We start from a 63-residue minibinder, an opening loop followed by three helices, set against the vesicle-trafficking protein SEC22a from jawed vertebrates.

The target sequence: MSMILSASVIRVRDGLPLSASTDNEQGTGVQECRKYFKMLSRKLAQFPDRCTLKSGHYNINFISSLGVSYMMLCTENYPNVLAFSFLDELQKEFITTYNMMKTNTAVRPYCFIEFDNFIQRTKQRYNNPRSLSTKINLSDMQTEIKLRPPYQISMCELGSANGVTSAFSVDYKGAGKISSGEFWISVTLF

The starting binder: MSTKNWPKLTEEQDAQARRDGRILYDLYEAGDWDAYKAKFVEAYGEADYREWERNWNLINGRQ

This is the structural model for those sequences.
């Protein structure tokens, strides 16, 4: 009942899918959420780096860092701490395995085939409560979620073009001014 | 510079992209460069293949 259904690694700037787990769930509710999953994948640059979208009996969670986003679909009762610990584990393995040059220069979709297996194995671990014994990691993640709760995306924002313009305006002003380059660097280093 | 937002793929198109990714990976690992180029061009076009080739040469010292 409580489980992660699928996960993907996506390039933020253009929505290029880099890697994905298998997803064998069927049903109308799941298919609607898969639609939102793909819509979010194309709009990652518009949203903060830690987000949740709630839709029906499912949640979509993602984190973004250094131009790459790690997104997962789960049942609505899957614990938030586990969801973001799962995404954090994907991020840590991905950045350890691949340098940014490979992700920045990727041209075709699904070109990180080996990582698919890591996503699948990690998803299986997080779907088995007896396999989760790392209490220190969960305590740290629980603290981080308290200090920096994920942004809750509304369905309005998901369908809206105006959200893009607002986020772009802020980013463009910061990035477009050379004199504010230190500010931009400070924001990206966290 | 690349203005290509990755398009909204239907489930069928996404499944094809995943199969093509596996095929290209296998051809790359086998070193079958003629087949790799042919499959890449078939799936994504000549312009994207040339971009991939330029990037690959840059990363690997123009091997």
């Amino acid at each position: 009942m409580s489980m992660i259904l699928s996960a993907s690694v996506i390039r933020v700037r253009d929505g290029l899918p880099l890697s994905a787990s298998t997803d064998n769930e069927q049903g109308t509710g799941v298919q609607e959420c898969r639609k939102y999953f793909k819509m979010l994948s194309r709009k990652l640059a518009q949203f903060p780096d830690r987000c949740t979208l709630k839709s029906g009996h499912y949640n979509i969670n993602f984190i973004s860092s250094l131009g790459v986003s790690y997104m997962m679909l789960c049942t609505e009762n899957y614990p938030n701490v586990l969801a973001f610990s799962f995404l954090d584990e994907l991020q840590k393995e991905f950045i350890t395995t691949y340098n940014m040059m490979k992700t920045n220069t990727a041209v075709r979709p699904y070109c990180f085939i080996e990582f698919d297996n890591f996503i699948q194995r990690t998803k299986q671990r997080y779907n088995n409560p007896r396999s989760l014994s790392t209490k220190i990691n969960l305590s740290d993640m629980q603290t981080e979620i308290k200090l920096r709760p994920p942004y809750q995306i509304s369905m309005c924002e998901l369908g809206s073009a105006n959200g893009v313009t607002s986020a772009f305006s802020v980013d463009y002003k910061g990035a477009g001014k050379i004199s504010s380059g230190e500010f931009w660097i400070s924001v990206t280093l966290f | 510079m690349s203005t290509k937002n990755w398009p909204k793929l239907t489930e069928e198109q996404d499944a094809q992209a995943r199969r093509d990714g596996r095929i290209l990976y296998d051809l790359y690992e086998a070193g079958d460069w003629d087949a790799y180029k042919a499959k890449f061009v078939e799936a994504y076009g000549e312009a994207d293949y040339r971009e991939w080739e330029r990037n690959w040469n840059l990363i690997n010292g123009r091997q």

Every structure and binding effect here is a computational prediction, not a measurement.

The binder's first helix lies along the target's Arg108, Tyr110, Ile113 and Glu114. Its second helix brings aromatic rings to the target's loop from Val107 to Pro109, and its third reaches the target's Met101, Thr105 and Val107. In the binder's opening loop, Trp6 rests on the target's Leu16, Pro17 and Pro109. This design is our first lead.

The first candidate changes the binder's Gly21 to Leu. The glycine, in the first helix, only grazes the target's Arg108, Pro109, Tyr110 and Ile113. Against the current lead, the mutation likely loses heavily on binding. No convincing bound arrangement emerges, which suggests that leucine is too bulky for a spot so near the target.

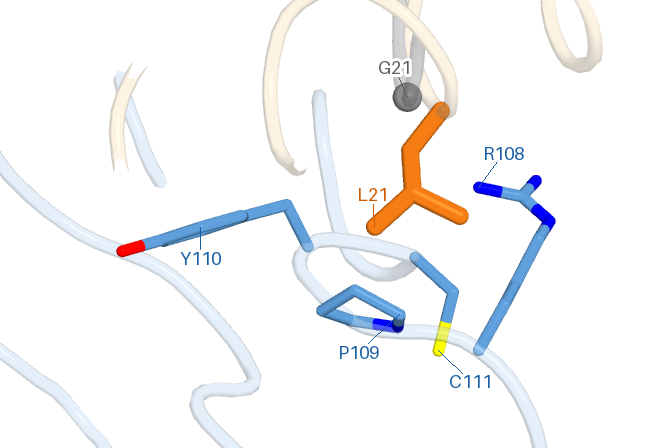
Gly21 to Leu, laid onto the lead's pose near the target's Arg108, Pro109 and Tyr110, with the old side chain gray, the new one orange and target residues blue. Each close-up shows one of several predicted models, with close polar atoms joined by dashes; the text follows the consensus of the predictions, so the two can differ.

Next we take Tyr44 to Thr, in the binder's second helix, where the ring lies against the target's Arg108 and Pro109. This variant is predicted to be less able to bind. Threonine only brushes that arginine, and although the binder's Ala17 picks up the proline, a short side chain probably cannot replace the ring's broad surface.

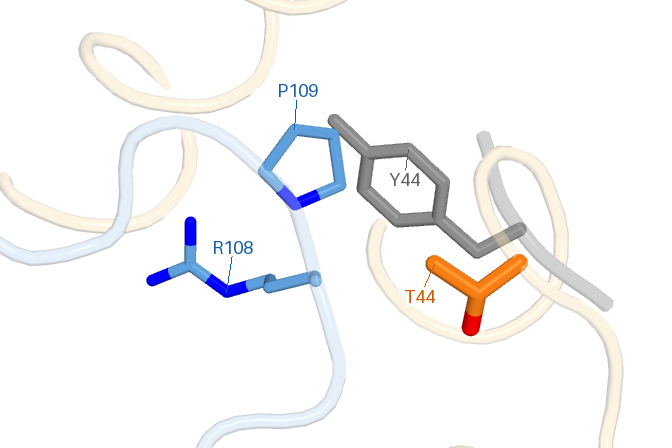
Tyr44 to Thr, with the target's Arg108 and Pro109.

Now we pair Lys8 to Arg with Asn55 to Gln. The binder's loop lysine sits against the target's like-charged Arg42, while its third-helix asparagine hydrogen-bonds to the backbone of the target's Thr105. The predicted effect is a looser hold. Arginine preserves the charge conflict, and glutamine touches the threonine without the hydrogen bond. The pose also shifts, taking the binder's Glu51 off the target's Val107, and we cannot say which mutation is responsible.

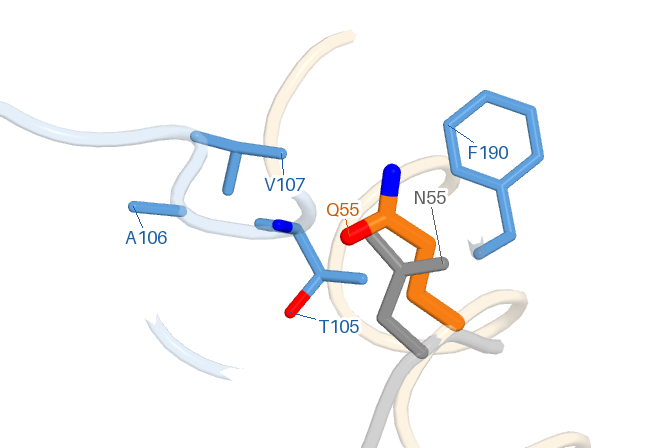
Asn55 to Gln, with the target's Thr105, Ala106 and Val107.

Consider Gly21 to Asn together with Leu24 to Val, both in the binder's first helix. The glycine lies close to the target's loop around Tyr110, and the leucine leans on the target's Arg108. The computed outcome is a large loss of engagement, with no reliable pose. Asparagine may crowd the site as leucine seemed to, though the shorter, branched valine could also contribute.

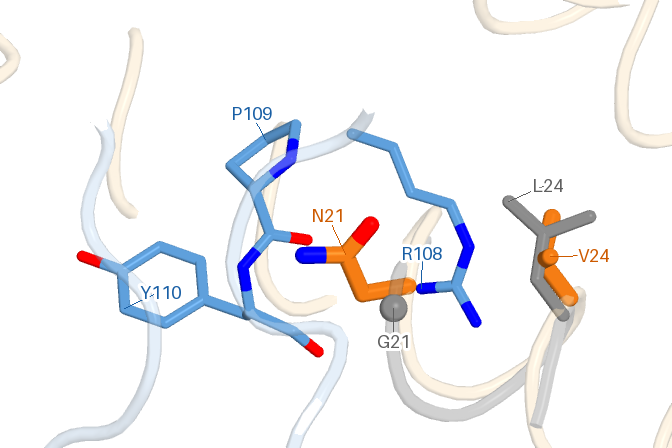
Gly21 to Asn and Leu24 to Val, laid onto the lead's pose by the target's Arg108, Pro109 and Tyr110.

Another candidate combines Asn5 to Asp and Val41 to Ile. The binder's loop asparagine skims the target's Arg13 and Asp14, and its second-helix valine has no lasting target contact. In silico, this looks like an upgrade, and it becomes the current lead. The aspartate lies lightly against the target's Arg42, while the isoleucine stays off the interface. The binder's Trp6 gives up a backbone hydrogen bond to the target's Asp14, but its Pro7 settles onto the target's Gly15, Ser41 and Arg42. A better-seated loop may explain the gain, though neither mutation is tested alone.

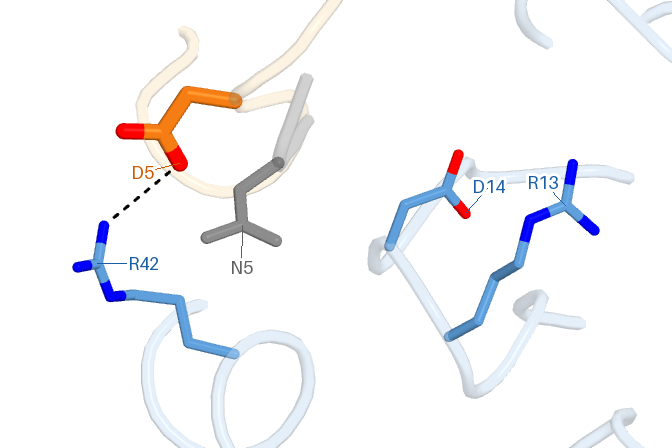
Asn5 to Asp, with the target's Arg13, Asp14 and Arg42.

We turn to Gly21 to Ala, where the binder's glycine makes only glancing contact with the target's Arg108, Tyr110 and Ile113. Against the current lead, this likely wins on binding, and we carry it forward. The new methyl group nestles against the target's Tyr110 and Ile113. It seems to fill a gap too small for larger side chains, and alanine also suits a helix better than glycine does.

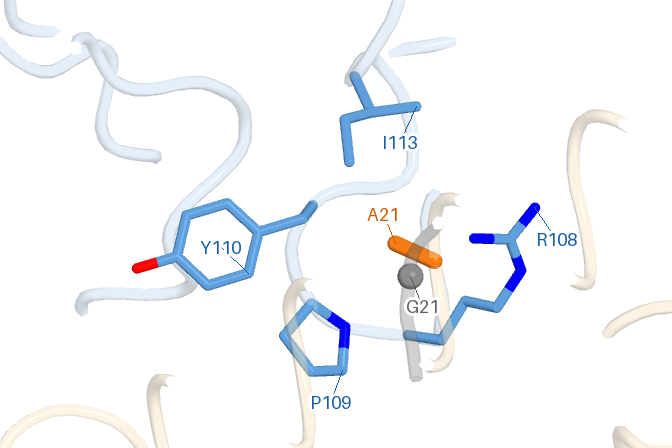
Gly21 to Ala, with the target's Arg108, Pro109, Tyr110 and Ile113.

On the same binder helix we try Asp14 to Met. The aspartate touches the target's Tyr110 and hydrogen-bonds to it. The variant is expected to be less able to bind. Methionine keeps the contact but loses the hydrogen bond, a plausible cause. The binder's loop also rearranges: its Thr3 finds the target's Val107 and Arg108, while its Pro7 leaves the target's Gly15 and Ser41.

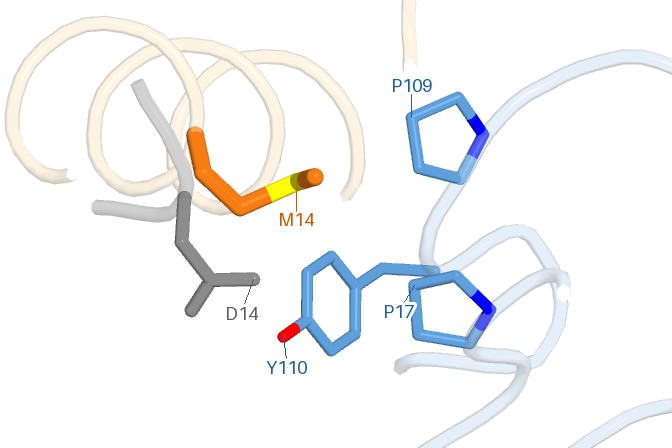
Asp14 to Met, with the target's Pro17, Pro109 and Tyr110.

Here come Asp5 to Tyr, Lys8 to Trp and Leu24 to Glu together. The binder's aspartate and lysine both lie near the target's Arg42, and its leucine rests on the target's Arg108. The modelled hold is looser. Tyrosine finds no stable partner, tryptophan covers the target's Met39 and Arg42, and glutamate forms a salt bridge with the target's Arg108, which also hydrogen-bonds to the binder's Tyr36. But the pose moves and the binder's Asp48 leaves the target's Val107, so attractive new contacts need not add up to a better fit.

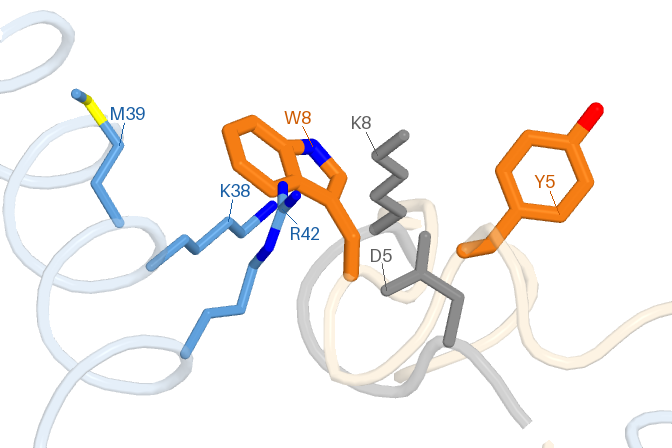
Lys8 to Trp and Asp5 to Tyr, with the target's Lys38, Met39 and Arg42.

Now take Asp5 to Glu with Leu24 to Gln. The binder's aspartate just reaches the target's Arg42, and its leucine lies along the target's Arg108. The predicted outcome for engagement is a loss. Glutamate makes a salt bridge to the former arginine and glutamine still meets the latter, so the contacts offer no clear explanation. Giving up leucine's nonpolar surface is one possibility.

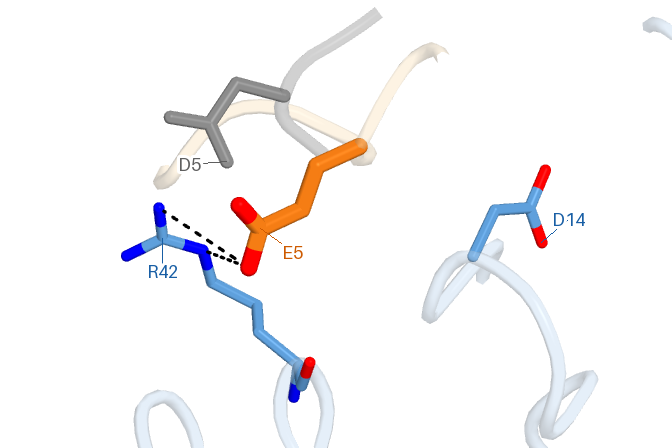
Asp5 to Glu, with the earlier binder laid onto the new pose, by the target's Asp14 and Arg42.

The next candidate carries Phe40 to Tyr, Tyr44 to His and Asp48 to Glu. The binder's two rings press on the target's Arg108, with the tyrosine also covering Pro109, and its third-helix aspartate meets the target's Val107. Computationally, this looks like a major downgrade. Both new rings keep the arginine, but histidine misses the proline, glutamate has no steady partner, and the binder's Pro7 lifts off the target. The lost proline contact echoes the threonine variant, though the blame may be shared.

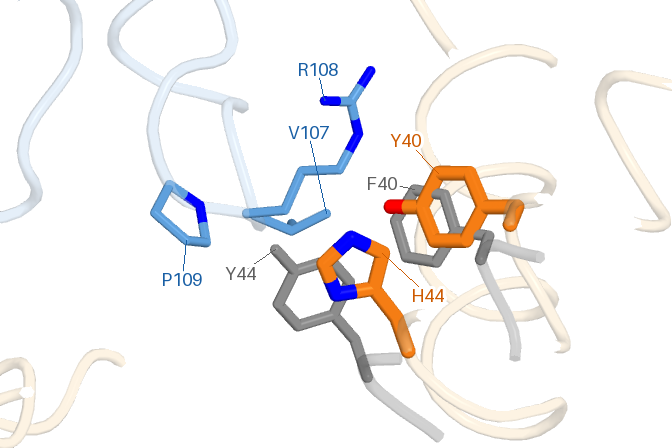
Tyr44 to His and Phe40 to Tyr, with the target's Val107, Arg108 and Pro109.

Along the binder's first helix, we make Asp14 to Glu, Leu24 to Ile and Tyr25 to Ser. The original residues respectively hydrogen-bond to the target's Tyr110, lean on its Arg108, and cover its Ile113 and Glu114. Against the current lead, the trio likely loses badly on binding, and no trustworthy pose appears. Removing the large ring is a natural suspect, but the two subtler mutations may matter too.

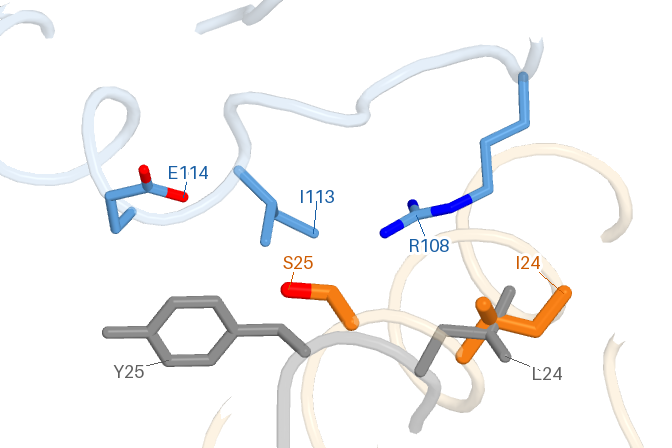
Tyr25 to Ser and Leu24 to Ile, laid onto the lead's pose by the target's Arg108, Ile113 and Glu114.

Then there is Arg18 to Thr, also in the binder's first helix. This arginine hydrogen-bonds to the backbone of the target's Ala20 and Ser21, lies against its Tyr110, and forms a salt bridge with its Asp116. The variant is predicted to be far less able to bind, and its placement becomes uncertain. Threonine presumably lacks the reach and charge to tie those parts of the target together.

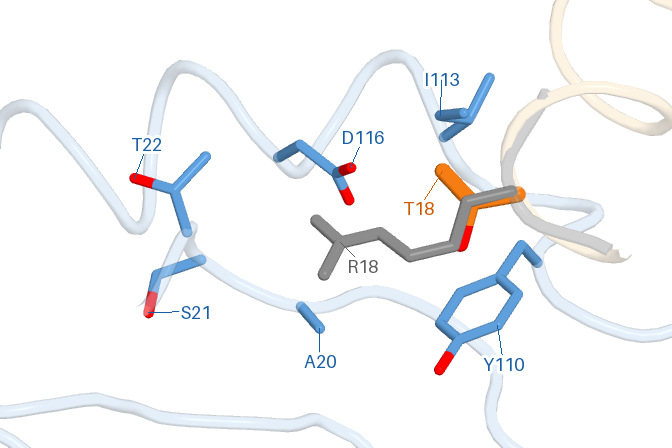
Arg18 to Thr, laid onto the lead's pose by the target's Ala20, Ser21, Tyr110 and Asp116.

What about Tyr25 to Arg? The binder's ring sits on the target's Ile113 and Glu114. The computed hold is much looser. Arginine touches the isoleucine but forms no salt bridge with the glutamate. The binder's Ala21 and Arg22 lose that isoleucine, and its Glu29 ends up near the target's like-charged Glu114. The ring apparently seats this stretch of helix in a way that a flexible, charged chain cannot.

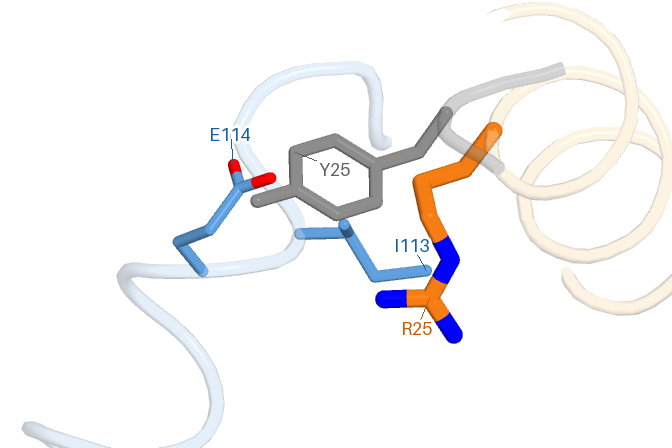
Tyr25 to Arg, with the target's Ile113 and Glu114.

In the binder's loop, we combine Thr3 to Leu, Asp5 to Gly and Lys8 to Glu. The threonine has no steady partner, and the other two lie near the target's Arg42. The predicted outcome is essentially no change, so the current lead stays. Leucine remains free, glycine grazes the target's Asp14, and glutamate meets the target's Arg42 without a salt bridge. Relief of the charge conflict may be offset by lost contacts, including the binder's Trp6 with the target's Pro17 and its Pro7 with the target's Ser41.

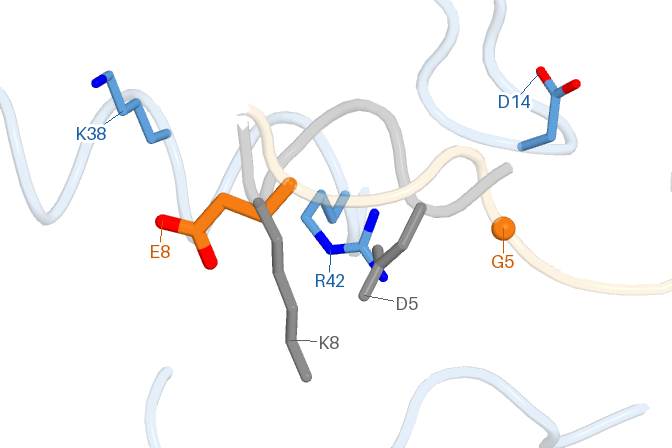
Lys8 to Glu and Asp5 to Gly, with the target's Asp14, Lys38 and Arg42.

Next is Tyr36 to Asn, in the binder's second helix, where the ring only brushes the target's Arg108. In silico, this looks like a severe downgrade, with no dependable pose. So light a contact does not explain the result. Perhaps the tyrosine supports the binder's own fold.

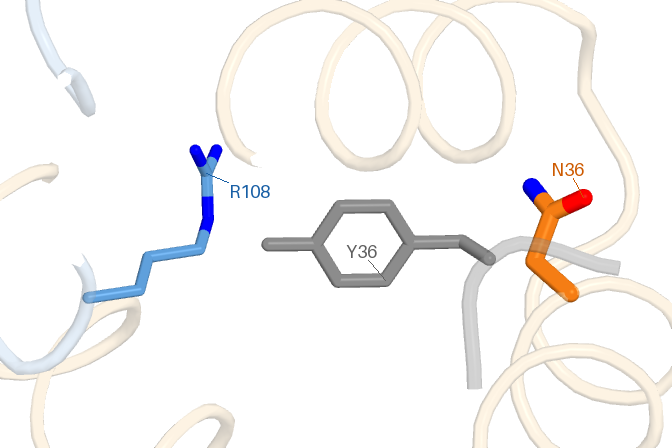
Tyr36 to Asn, laid onto the lead's pose by the target's Arg108.

We now try Trp6 to Phe, Pro7 to Ser and Ala21 to Gly. The binder's tryptophan rests on the target's Leu16, Pro17 and Pro109, its proline on Gly15, Ser41 and Arg42, and its alanine on Tyr110 and Ile113. Against the current lead, this set likely loses by a wide margin on binding. Phenylalanine keeps the same partners, but serine retains only the arginine, and glycine leaves just glancing contacts. Undoing the alanine probably accounts for some of the loss, and a floppier loop may add to it.

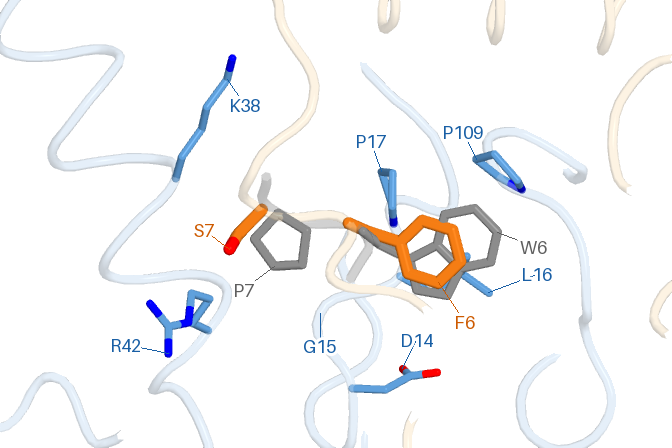
Trp6 to Phe and Pro7 to Ser, with the target's Gly15, Leu16, Pro17, Arg42 and Pro109.

Now for Ala21 to Trp, replacing the binder's methyl group against the target's Tyr110 and Ile113. The variant is expected to be much less able to bind. No credible complex forms, consistent with a gap that accepts a methyl group and little more.

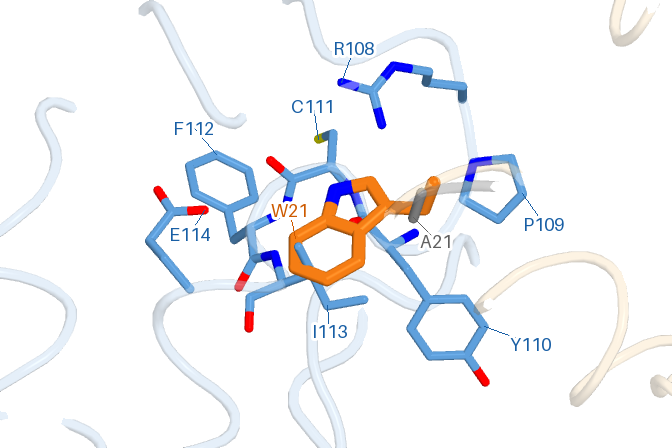
Ala21 to Trp, laid onto the lead's pose by the target's Arg108, Pro109, Tyr110 and Ile113.

Another candidate brings Lys8 to Asn, Glu11 to Pro and Asn55 to Ser. The binder's lysine faces the target's like-charged Arg42, its first-helix glutamate skims the target's Arg34 and Lys38, and its asparagine hydrogen-bonds to the backbone of the target's Thr105. The predicted hold is tighter, and we keep all three mutations. The new asparagine hydrogen-bonds to the target's Arg42, which now also forms a salt bridge with the binder's Asp5. Proline makes no steady contact, and serine touches the threonine without the hydrogen bond. The target's Val107 gains the binder's Phe40 and loses its Asp48. Better polar pairing around the arginine is a plausible reason, but no mutation can claim the credit alone.

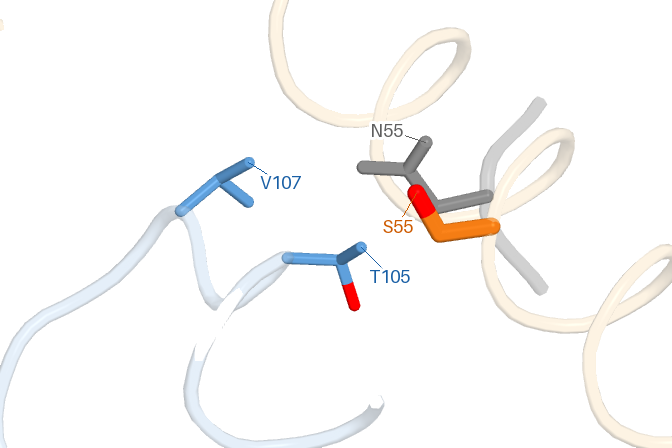
Asn55 to Ser, with the target's Thr105 and Val107.

That candidate is the best overall, predicted to bind far better than the start. It carries Asn5 to Asp, Lys8 to Asn, Glu11 to Pro, Gly21 to Ala, Val41 to Ile and Asn55 to Ser.

The final binder: MSTKDWPNLTPEQDAQARRDARILYDLYEAGDWDAYKAKFIEAYGEADYREWERSWNLINGRQ

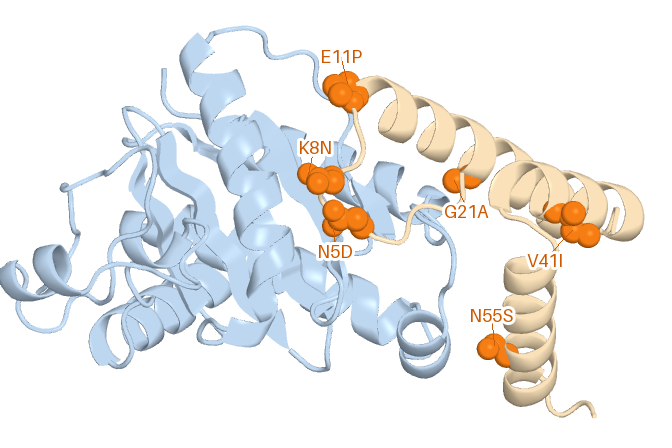
The whole final complex, with the target pale blue, the binder pale orange and side chains that differ from the start as orange spheres.

So what does this target want? The predictions favor a binder fitted closely around the target's stretch from Val107 to Glu114. On the binder's first helix, that means a hydrogen-bonding aspartate at 14, a long arginine at 18, a small alanine at 21 and a tyrosine at 25. On its second helix, they favor keeping the rings at 44 and 36. The binder's Leu24 and Phe40 also seem worth keeping against the target's Arg108, though neither is tested alone.

In the binder's loop, the favored design has Trp6 and Pro7 seated on the target, with Asp5 and a neutral, polar Asn8 facing the target's Arg42. The models argue against adding bulk at binder position 21, shrinking the side chains at 18, 36 or 44, or trading the ring at 25 for a charge. They also caution against chasing a new salt bridge at the expense of a snug fit.